# Side-chain replacements in a nanobody designed against a putative nitroreductase

The target was a putative nitroreductase from Dielma fastidiosa.

Target sequence: MENKQLLRAIKMRHSRRSFQDKMIPADMLVSAIDQINETAGLHIQLLLNNPEAFDSLKKSYGMFRGVRHLIALVGSSDDPYLYEKLGYYGEMLVLRATASNLATCWVGGTYSKNDCRCQLLPHEELVAVIAVGYGEETISMKEKVITSVIHRRHKTYAQCTKLEGTPPEWFKYGVEAALLAPSALNAQPVIFTWKASTAYASIPEKRKIEQVDLGIAKYHFELGAGCGEFGWGNHAGFTVNDNV

Starting nanobody, numbered sequentially along the chain: QVQLVESGGGSVQAGGSLRLSCAASGSTSSIAYMGWFRQAPGKEREGVAALRSVDGKTYYADSVKGRFTVSLDNAKNTVYLQMNSLKPEDTALYYCAAPNGYSLYPLTPTNYNYWGQGTQVTVSA

A model of the two together, with the target as the first chain:
């Protein structure tokens, strides 16, 4: 999938919590999940037409309607960057789904091994779930209230940055893309720092779930900047690609 | 709900062939894989072969690779297991199965939710 389509998807994406009772075309998501799992050592799974898997989560039940398809974000607890990687690659799947006219929502909270009908091997952890489907054509009153609250709390460029000197334009474009990223509780905890001619991404580390938000924001920044990638971890620096 | 019905089992001499069929009915549009599993007396159930419905990708246990072939007839919602060059160690109860979703491990029994009754395959020396 081309970066131009993903940049459009960043702007079109918004969390939907009401879905049609309708099957989705899965081949693009399955192919992407295969590639991610193989290269990143993850166990992301797509659960189709499985409303019982969502109902077993016992979270945000009244906030969601019609969830039948899930992306289960699973990997090894032995990976020190597990939460961040699942945020990064989970958001890649969200933007690919969005580019294919599917609606999504990150389902927040803490998960146990039995909260979803996905497969968990020894030492594996279910970190998060993404609801996916065709959004209901009518936006519910609950969704309208949630959207209004999110817009009132949205952070600005200045609130998400720490600048020492004048950053290049790609840093600005990266931050602008990251400002459009979803985050747990709409907290937008990720700060982008320009210091010593290098970009850094960090979180306050008050909650482990912020590592997921860090991965999500890094992916959005990389798409917006268009010229490099962050390393894994809190306070990781951005490396500009030689051929850009 | 998905219902699975196996057929085609039987007795055969070593070196012979059998073709198993598994007809799926019910809510079949969401089936990610159709898998074949087997269980010999006193052993745990093991994966034999599977076919991923979205693109036709096939998976085989090492012990049957080159001898067994899994295929799908979409019009009939039927998966087949062609078993050639049968050996006595292939003697087992063979099950057809379908999971709730897509995973890395299509030959792992715990990934599967719907199971047939099983059909016996006996290979004599």
């Amino acid at each position: 999938m081309e970066n131009k389509q993903l940049l459009r998807a960043i702007k079109m994406r918004h969390s939907r919590r009401s879905f049609q009772d309708k099957m989705i075309p899965a081949d693009m998501l399955v192919s992407a999940i295969d590639q991610i799992n193989e290269t990143a050592g993850l166990h992301i799974q797509l659960l189709l037409n499985n409303p019982e898997a969502f109902d077993s989560l016992k979270k945000s039940y009244g906030m969601f309607r019609g969830v039948r398809h899930l992306i289960a974000l699973v990997g090894s607890s032995d990976d020190p960057y597990l939460y961040e990687k699942l945020g990064y690659y989970g958001e890649m799947l969200v933007l690919r789904a969005t580019a294919s006219n599917l609606a999504t929502c990150w389902v927040g909270g803490t998960y146990s091994k039995n909260d979803c009908r996905c497969q968990l091997l020894p030492h594996e952890e279910l970190v998060a779930v993404i609801a996916v489907g065709y959004g209901e054509e009518t936006i519910s009153m609950k969704e309208k209230v949630i959207t209004s609250v999110i817009h009132r709390r949205h952070k600005t460029y200045a609130q998400c940055t720490k600048l020492e000197g004048t950053p290049p334009e790609w840093f600005k474009y990266g931050v602008e893309a990251a400002l459009l990223a979803p985050s747990a509780l709409n907290a937008q905890p990720v700060i982008f720092t320009w210091k010593a001619s290098t970009a850094y991404a960090s979180i306050p580390e008050k909650r482990k779930i912020e590592q997921v938000d860090l991965g999500i924001a890094k992916y959005h920044f990389e798409l917006g900047a268009g010229c490099g990638e962050f390393g894994w971890g809190n306070h990781a620096g951005f490396t500009v690609n030689d051929n850009v | 709900q998905v219902q699975l019905v196996e057929s085609g089992g039987g007795s055969v001499q070593a070196g012979g062939s059998l073709r198993l069929s598994c007809a799926a009915s019910g809510s079949t549009s969401s089936i990610a894989y159709m898998g074949w599993f087997r269980q010999a007396p006193g052993k745990e159930r093991e994966g034999v072969a599977a076919l991923r419905s979205v693109d036709g990708k096939t998976y085989y246990a090492d012990s049957v690779k080159g001898r067994f072939t899994v295929s799908l007839d979409n019009a009939k919602n039927t998966v087949y297991l062609q078993m050639n060059s049968l050996k006595p160690e292939d003697t087992a109860l063979y099950y057809c199965a379908a999971p709730n979703g897509y995973s890395l491990y299509p030959l792992t029994p715990t990934n599967y939710n719907y199971w047939g009754q099983g059909t016996q395959v006996t290979v004599s020396a």

Binding was never measured; all structures and effects described here came from computer prediction.

1. The replacements Y102F/Y105F were computed to be highly unfavorable. In the starting binder's CDR3, Y102 lay against target V30, L46 and L48 and paired its backbone with L46, while Y105 rested on target H43 and L121. Both rings remained and only their hydroxyls were removed, yet no reliable pose emerged. The old contacts did not explain this.

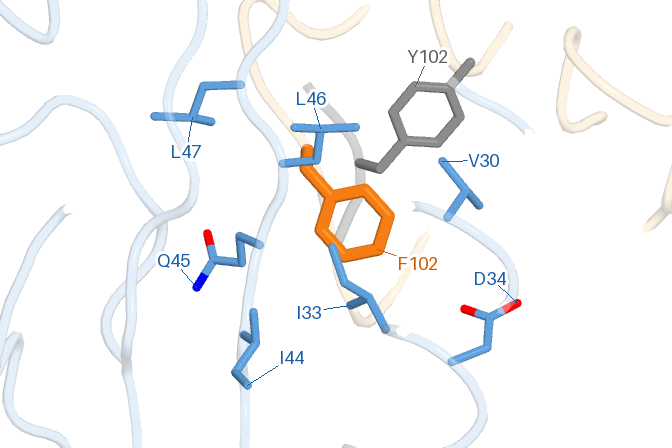
Y102F laid onto the earlier pose near target V30, I33 and L46, with the old side chain gray, the new one orange and target residues blue. Throughout, dashed lines are the polar contacts of just the one model drawn; some don't hold up in repeat predictions, and the text doesn't count them.

2. With N100E in CDR3, the design was far inferior to the start by the score. The asparagine had only grazed target L47, L48 and R117. A glutamate might have been expected to pair with that arginine, but the binder could not be placed with confidence, and the cause remained unclear.

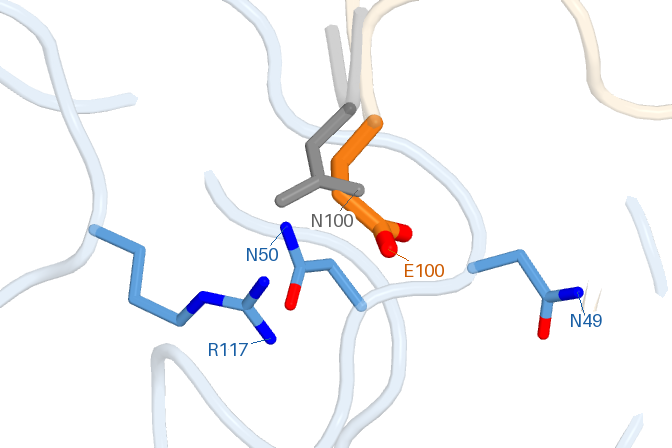
N100E laid onto the earlier pose, near target N49, N50 and R117.

3. The S30N/Y105I design was predicted to bind worse than the start. S30, in CDR1, had rested on target N49, and Y105 on target H43 and L121. A branched aliphatic group may have been a poor substitute for the flat ring, but the pose was uncertain and the two effects could not be separated.

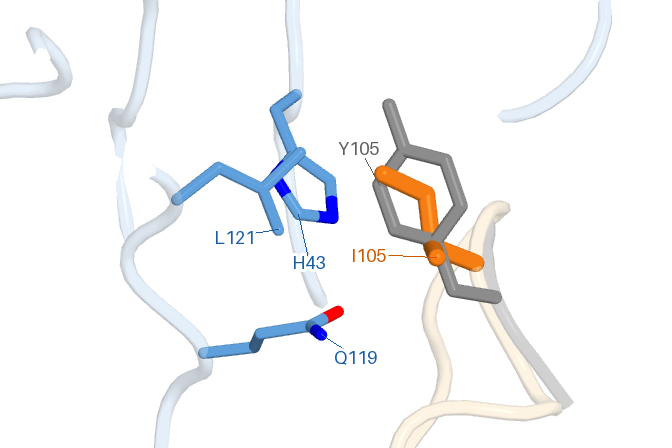
Y105I with target H43, Q119 and L121.

4. After S103G/T110S, both in CDR3, the modelled interface improved greatly, and this became the best design so far. S103 had hydrogen-bonded to target H43 and Q119, whereas the glycine bonded to H43 through its backbone. T110 had scarcely reached Q119, but the serine bonded to it through both backbone and side chain. Binder Y105 gained a backbone bond to Q119, L104 moved from target N37 and H43 onto Q119, and N100 bonded to the target L48 backbone. The smaller residues may have let the loop settle more closely, although neither was tested alone.

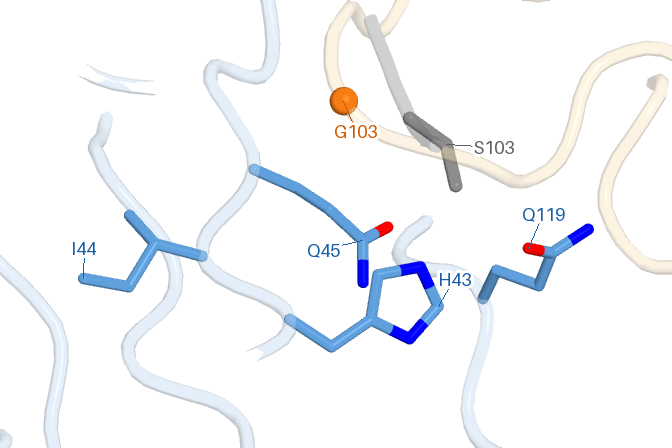
S103G with target H43, I44, Q45 and Q119.

5. Adding N100E/G101S improved predicted binding again, and both replacements were carried forward. E100 kept the backbone pairing with target L48 and gave up the asparagine's other bond to it, gaining a hydrogen bond to N49 and a salt bridge with R117. G101 had made little contact, but the serine packed on target L47 and bonded to the R117 backbone. The glutamate that was unfavorable in design 2 thus appeared to depend on its setting, whether the new serine, the replacements from design 4, or both.

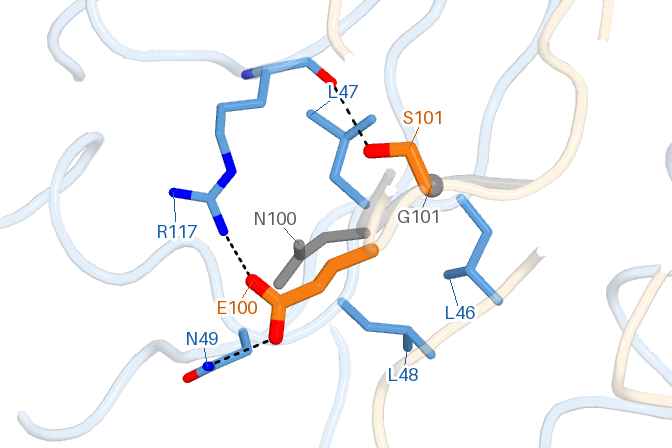
N100E/G101S with target L47, L48, N49 and R117.

6. P99V, near the beginning of CDR3, was superior by the score and was added to the best design so far. Neither residue touched the target consistently. Elsewhere, binder N111 gained a hydrogen bond to target Q119 and Y105 exchanged packing on H43 for Q119, while binder T108 and S110 lost backbone bonds to Q119. Proline restricts the backbone and lacks an amide hydrogen, so the benefit probably arose indirectly, through the shape of the loop.

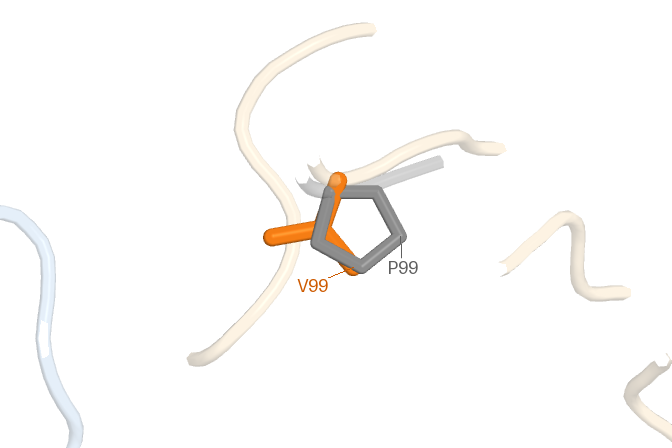
P99V, with no target residue close enough to be drawn.

7. L104N sharply reduced predicted binding and was not kept. The leucine had packed on target Q119, while the asparagine hydrogen-bonded to H43. New bonds also formed to target Q45 and N37, but binder E100 lost its bonds to L48 and N49, and S101 its bond to the R117 backbone. The polar side chain may have drawn the loop away from these more useful contacts.

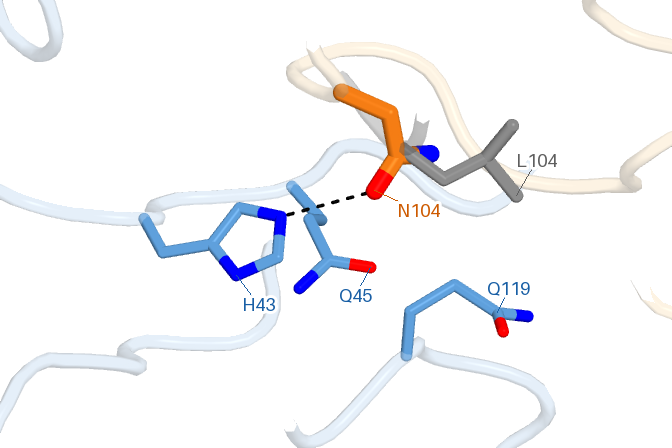
L104N with target H43, Q45 and Q119.

8. On making S30Y/R52I, the modelled interface deteriorated severely. Where S30 had made only glancing contact, the tyrosine packed on target N49 and R117 and bonded to target E52. In CDR2, however, isoleucine could not reproduce the salt bridge from binder R52 to target D34 and found no steady partner. The pose shifted and binder E100 lost its bonds to L48 and N49. The missing charge, the added bulk or both could have been responsible.

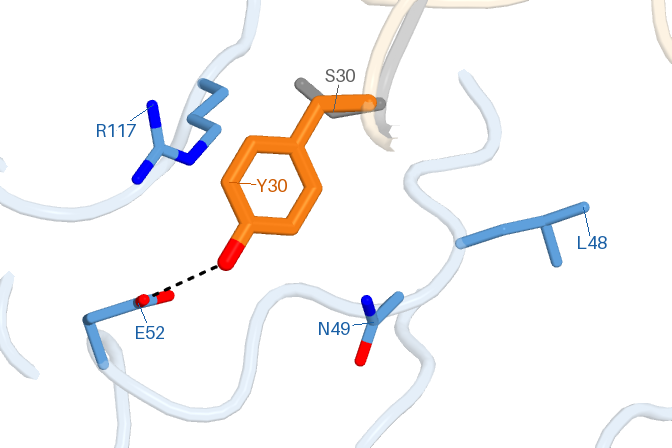
S30Y near target L48, N49, E52 and R117, with the old binder laid onto the new pose.

9. S101Y/G103A was predicted to bind much worse than the best design so far. The tyrosine spread over target Q45, L47, C118 and Q119 and bonded to Q119, but lacked the serine's bond to the R117 backbone. The alanine lost the glycine's bond to target H43. The binder moved, again breaking the E100 bonds to L48 and N49, so broader contact at one position apparently came at the expense of its neighbors.

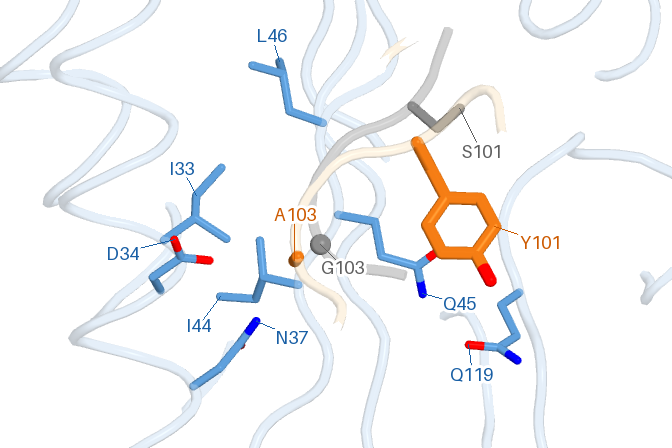
S101Y/G103A with target D34, Q45, L46 and Q119.

10. The pair E100H/S101D was computed to be strongly unfavorable. The histidine merely packed on target L48, without the glutamate's backbone pairing, N49 bond or salt bridge. The aspartate took over the bridge to R117 and bonded to the L48 backbone, but binder L104 and Y105 lost contacts with target Q119. Moving the acid one position along preserved a charge pair without preserving the network around it.

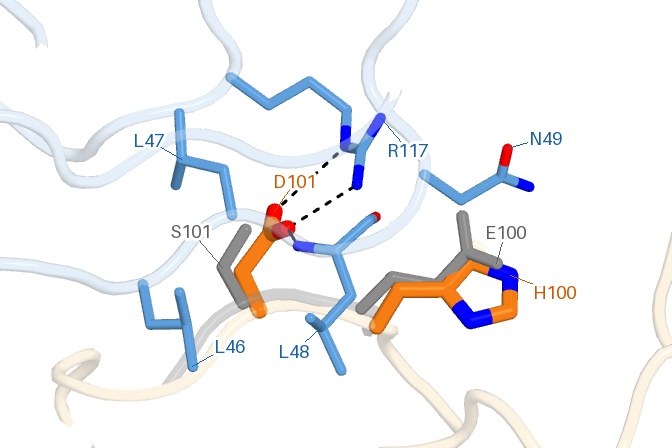
E100H/S101D with target L47, L48, N49 and R117.

11. With G103N/Y105F, predicted binding was essentially unchanged, and the best design so far stayed in place. The asparagine kept the backbone bond to target H43, packed on I33 and Q45, and added bonds to D34 and the backbones of target V30 and L46. The phenylalanine retained the tyrosine's backbone bond to target Q119 and its packing on Q119 and L121. The hydroxyl at binder position 105 therefore seemed dispensable in this setting.

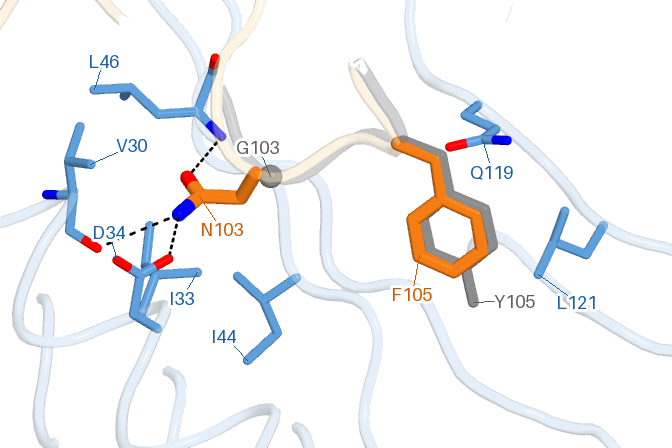
G103N/Y105F with target V30, I33, D34, L46, Q119 and L121.

12. S30V/N111T proved far inferior by the score. The valine packed on target M23 and N49, which the serine had only brushed. In CDR3, the threonine kept the asparagine's hydrogen bond to target Q119 but not its packing, and binder E100 lost its bond to N49. The valine may have crowded N49, although these modest changes did not fully account for so large a decline.

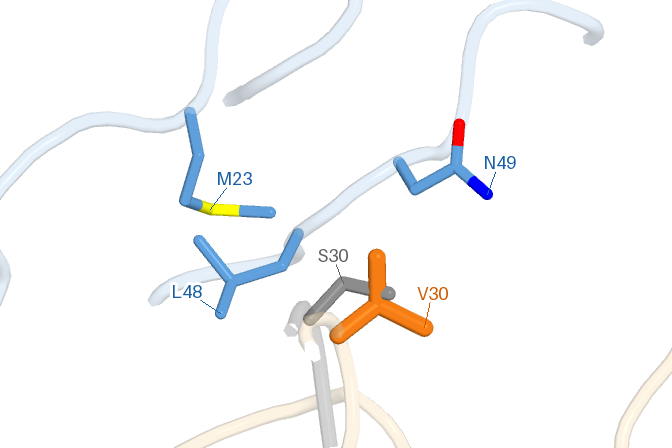
S30V with target M23, L48 and N49.

13. For S30Y/Y102W, predicted binding was greatly reduced. Both replacements added bulk, one at the edge of the interface and the other where Y102 fitted against target V30, L46 and L48. The indole may have been too large for that nonpolar patch, but no dependable pose was obtained, and S30Y had also been part of the unfavorable design 8.

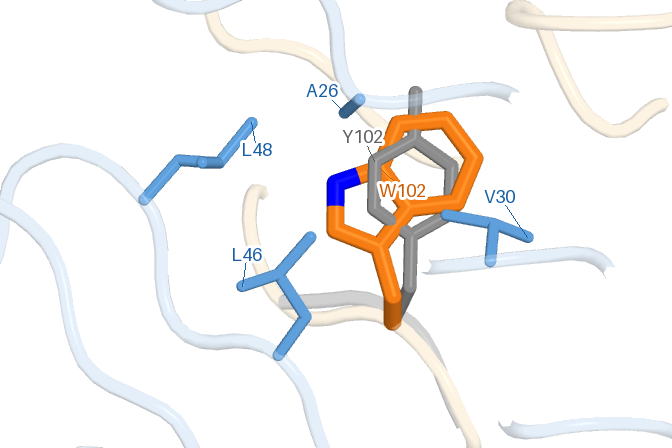
Y102W with target A26, V30, L46 and L48.

14. G103H scored about level with the best design so far and was not adopted. Like the asparagine in design 11, the histidine kept the backbone bond to target H43, packed on I33 and Q45, and bonded to D34 and the backbones of target V30 and L46. There was evidently room for a polar side chain here. Any gain may have been offset by lost flexibility or by binder D55 approaching the similarly charged target D34.

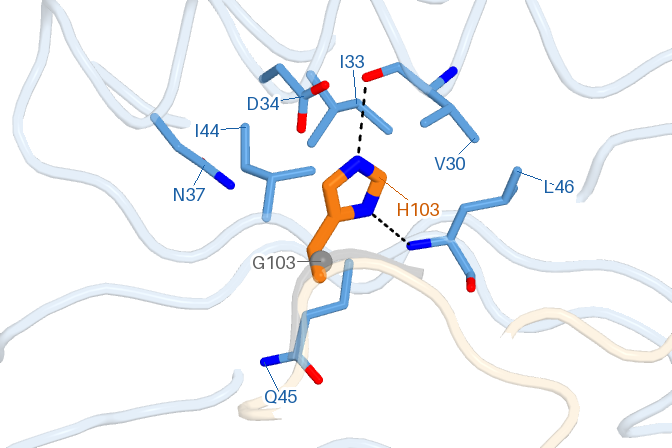
G103H with target V30, I33, D34, Q45 and L46.

15. Y102H/L104R made the modelled interface deteriorate. The histidine preserved the tyrosine's packing and backbone pairing and added another bond to target L46. The arginine left Q119 for target N37, L42 and H43 and formed a salt bridge with E38. Meanwhile binder E100 and S101 lost the same bonds as in design 7. This again suggested that a polar residue at 104 pulled the loop toward H43, though the histidine may have contributed.

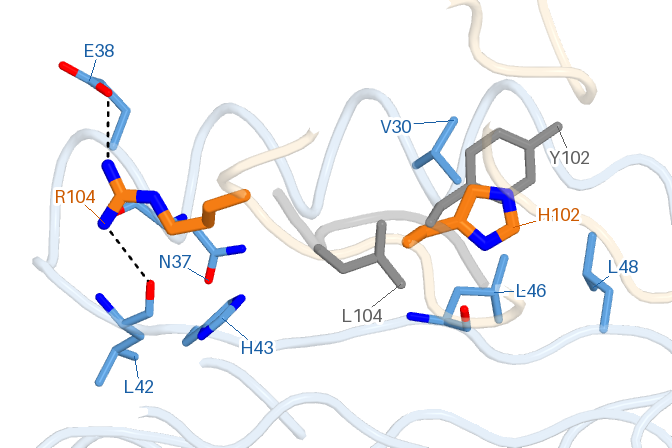
Y102H/L104R with target V30, N37, E38, H43, L46 and L48.

16. With R52M alone, the nanobody was predicted to bind far worse. Methionine is long and flexible like arginine but uncharged, and it packed on target V30 instead of bridging to D34. The pose shifted, binder V54 lost its packing on target D27 and V30, and E100 lost its backbone pairing with L48. Together with design 8, this implied that the salt bridge helped to orient the whole binder.

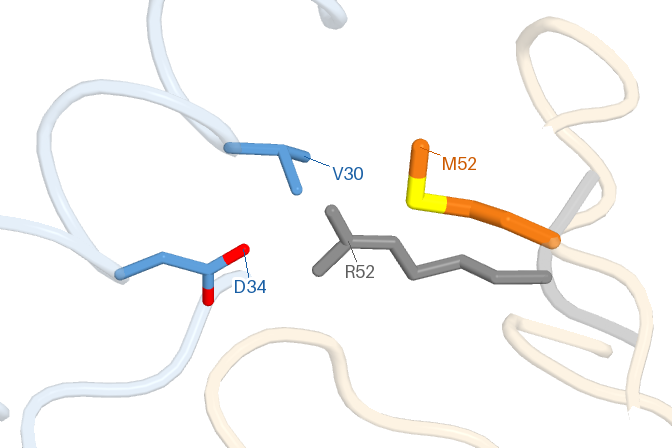
R52M with target V30 and D34.

17. Y105N was inferior to the best design so far by the score. The tyrosine had covered target Q119 and L121 and bonded to Q119 through its backbone, whereas the asparagine made no lasting contact. Binder E100 also lost its bonds to L48 and N49, and S101 moved from target L47 to Q45. Since phenylalanine had been tolerated in design 11, the aromatic ring was probably the useful feature.

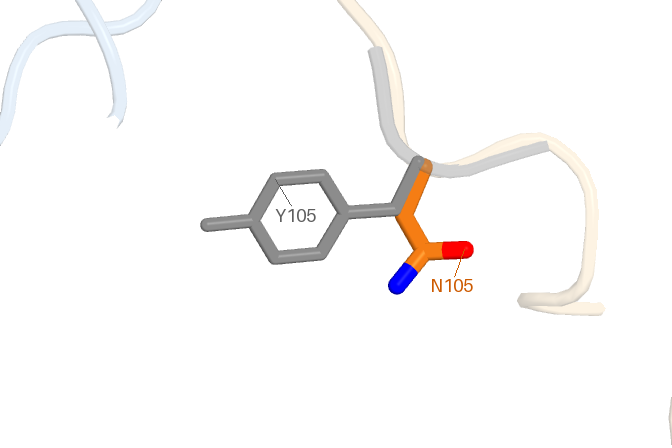
Y105N, with the old binder laid onto the new pose and no target residue close enough to be drawn.

The best design overall was design 6, carrying P99V/N100E/G101S/S103G/T110S. It was predicted to bind far better than the start, and its interface was modelled with confidence.

Final sequence: QVQLVESGGGSVQAGGSLRLSCAASGSTSSIAYMGWFRQAPGKEREGVAALRSVDGKTYYADSVKGRFTVSLDNAKNTVYLQMNSLKPEDTALYYCAAVESYGLYPLTPSNYNYWGQGTQVTVSA

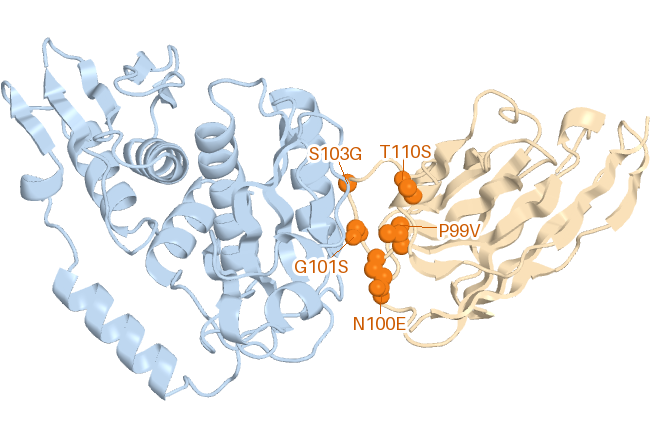
The whole final complex, with the target pale blue, the binder pale orange and the side chains that differ from the start as orange spheres.

For this target, the predictions favored a CDR3 whose backbone paired with target L46 and L48, at the end of a strand and just beyond it. Binder Y102 covered the nonpolar patch of target V30, L46 and L48, while glutamate at 100, alongside serine at 101, engaged target N49 and R117. Leucine at 104, an aromatic ring at 105 and asparagine at 111 gathered around target Q119, with the ring also reaching L121. In CDR2, the predictions favored arginine at 52 opposite target D34, with V54 packed on the same helix. Valine was preferred to proline at 99, and glycine at 103 was introduced together with serine at 110; asparagine or histidine at 103 brought no further gain.

The predictions argued against removing the charge at binder position 52, putting a polar residue at 104, or giving up the ring at 105. Every design that enlarged S30 or altered Y102 also fared worse, though always with a second replacement present. New contacts repeatedly failed to compensate when the bonds from binder E100 to target L48 and N49 were lost.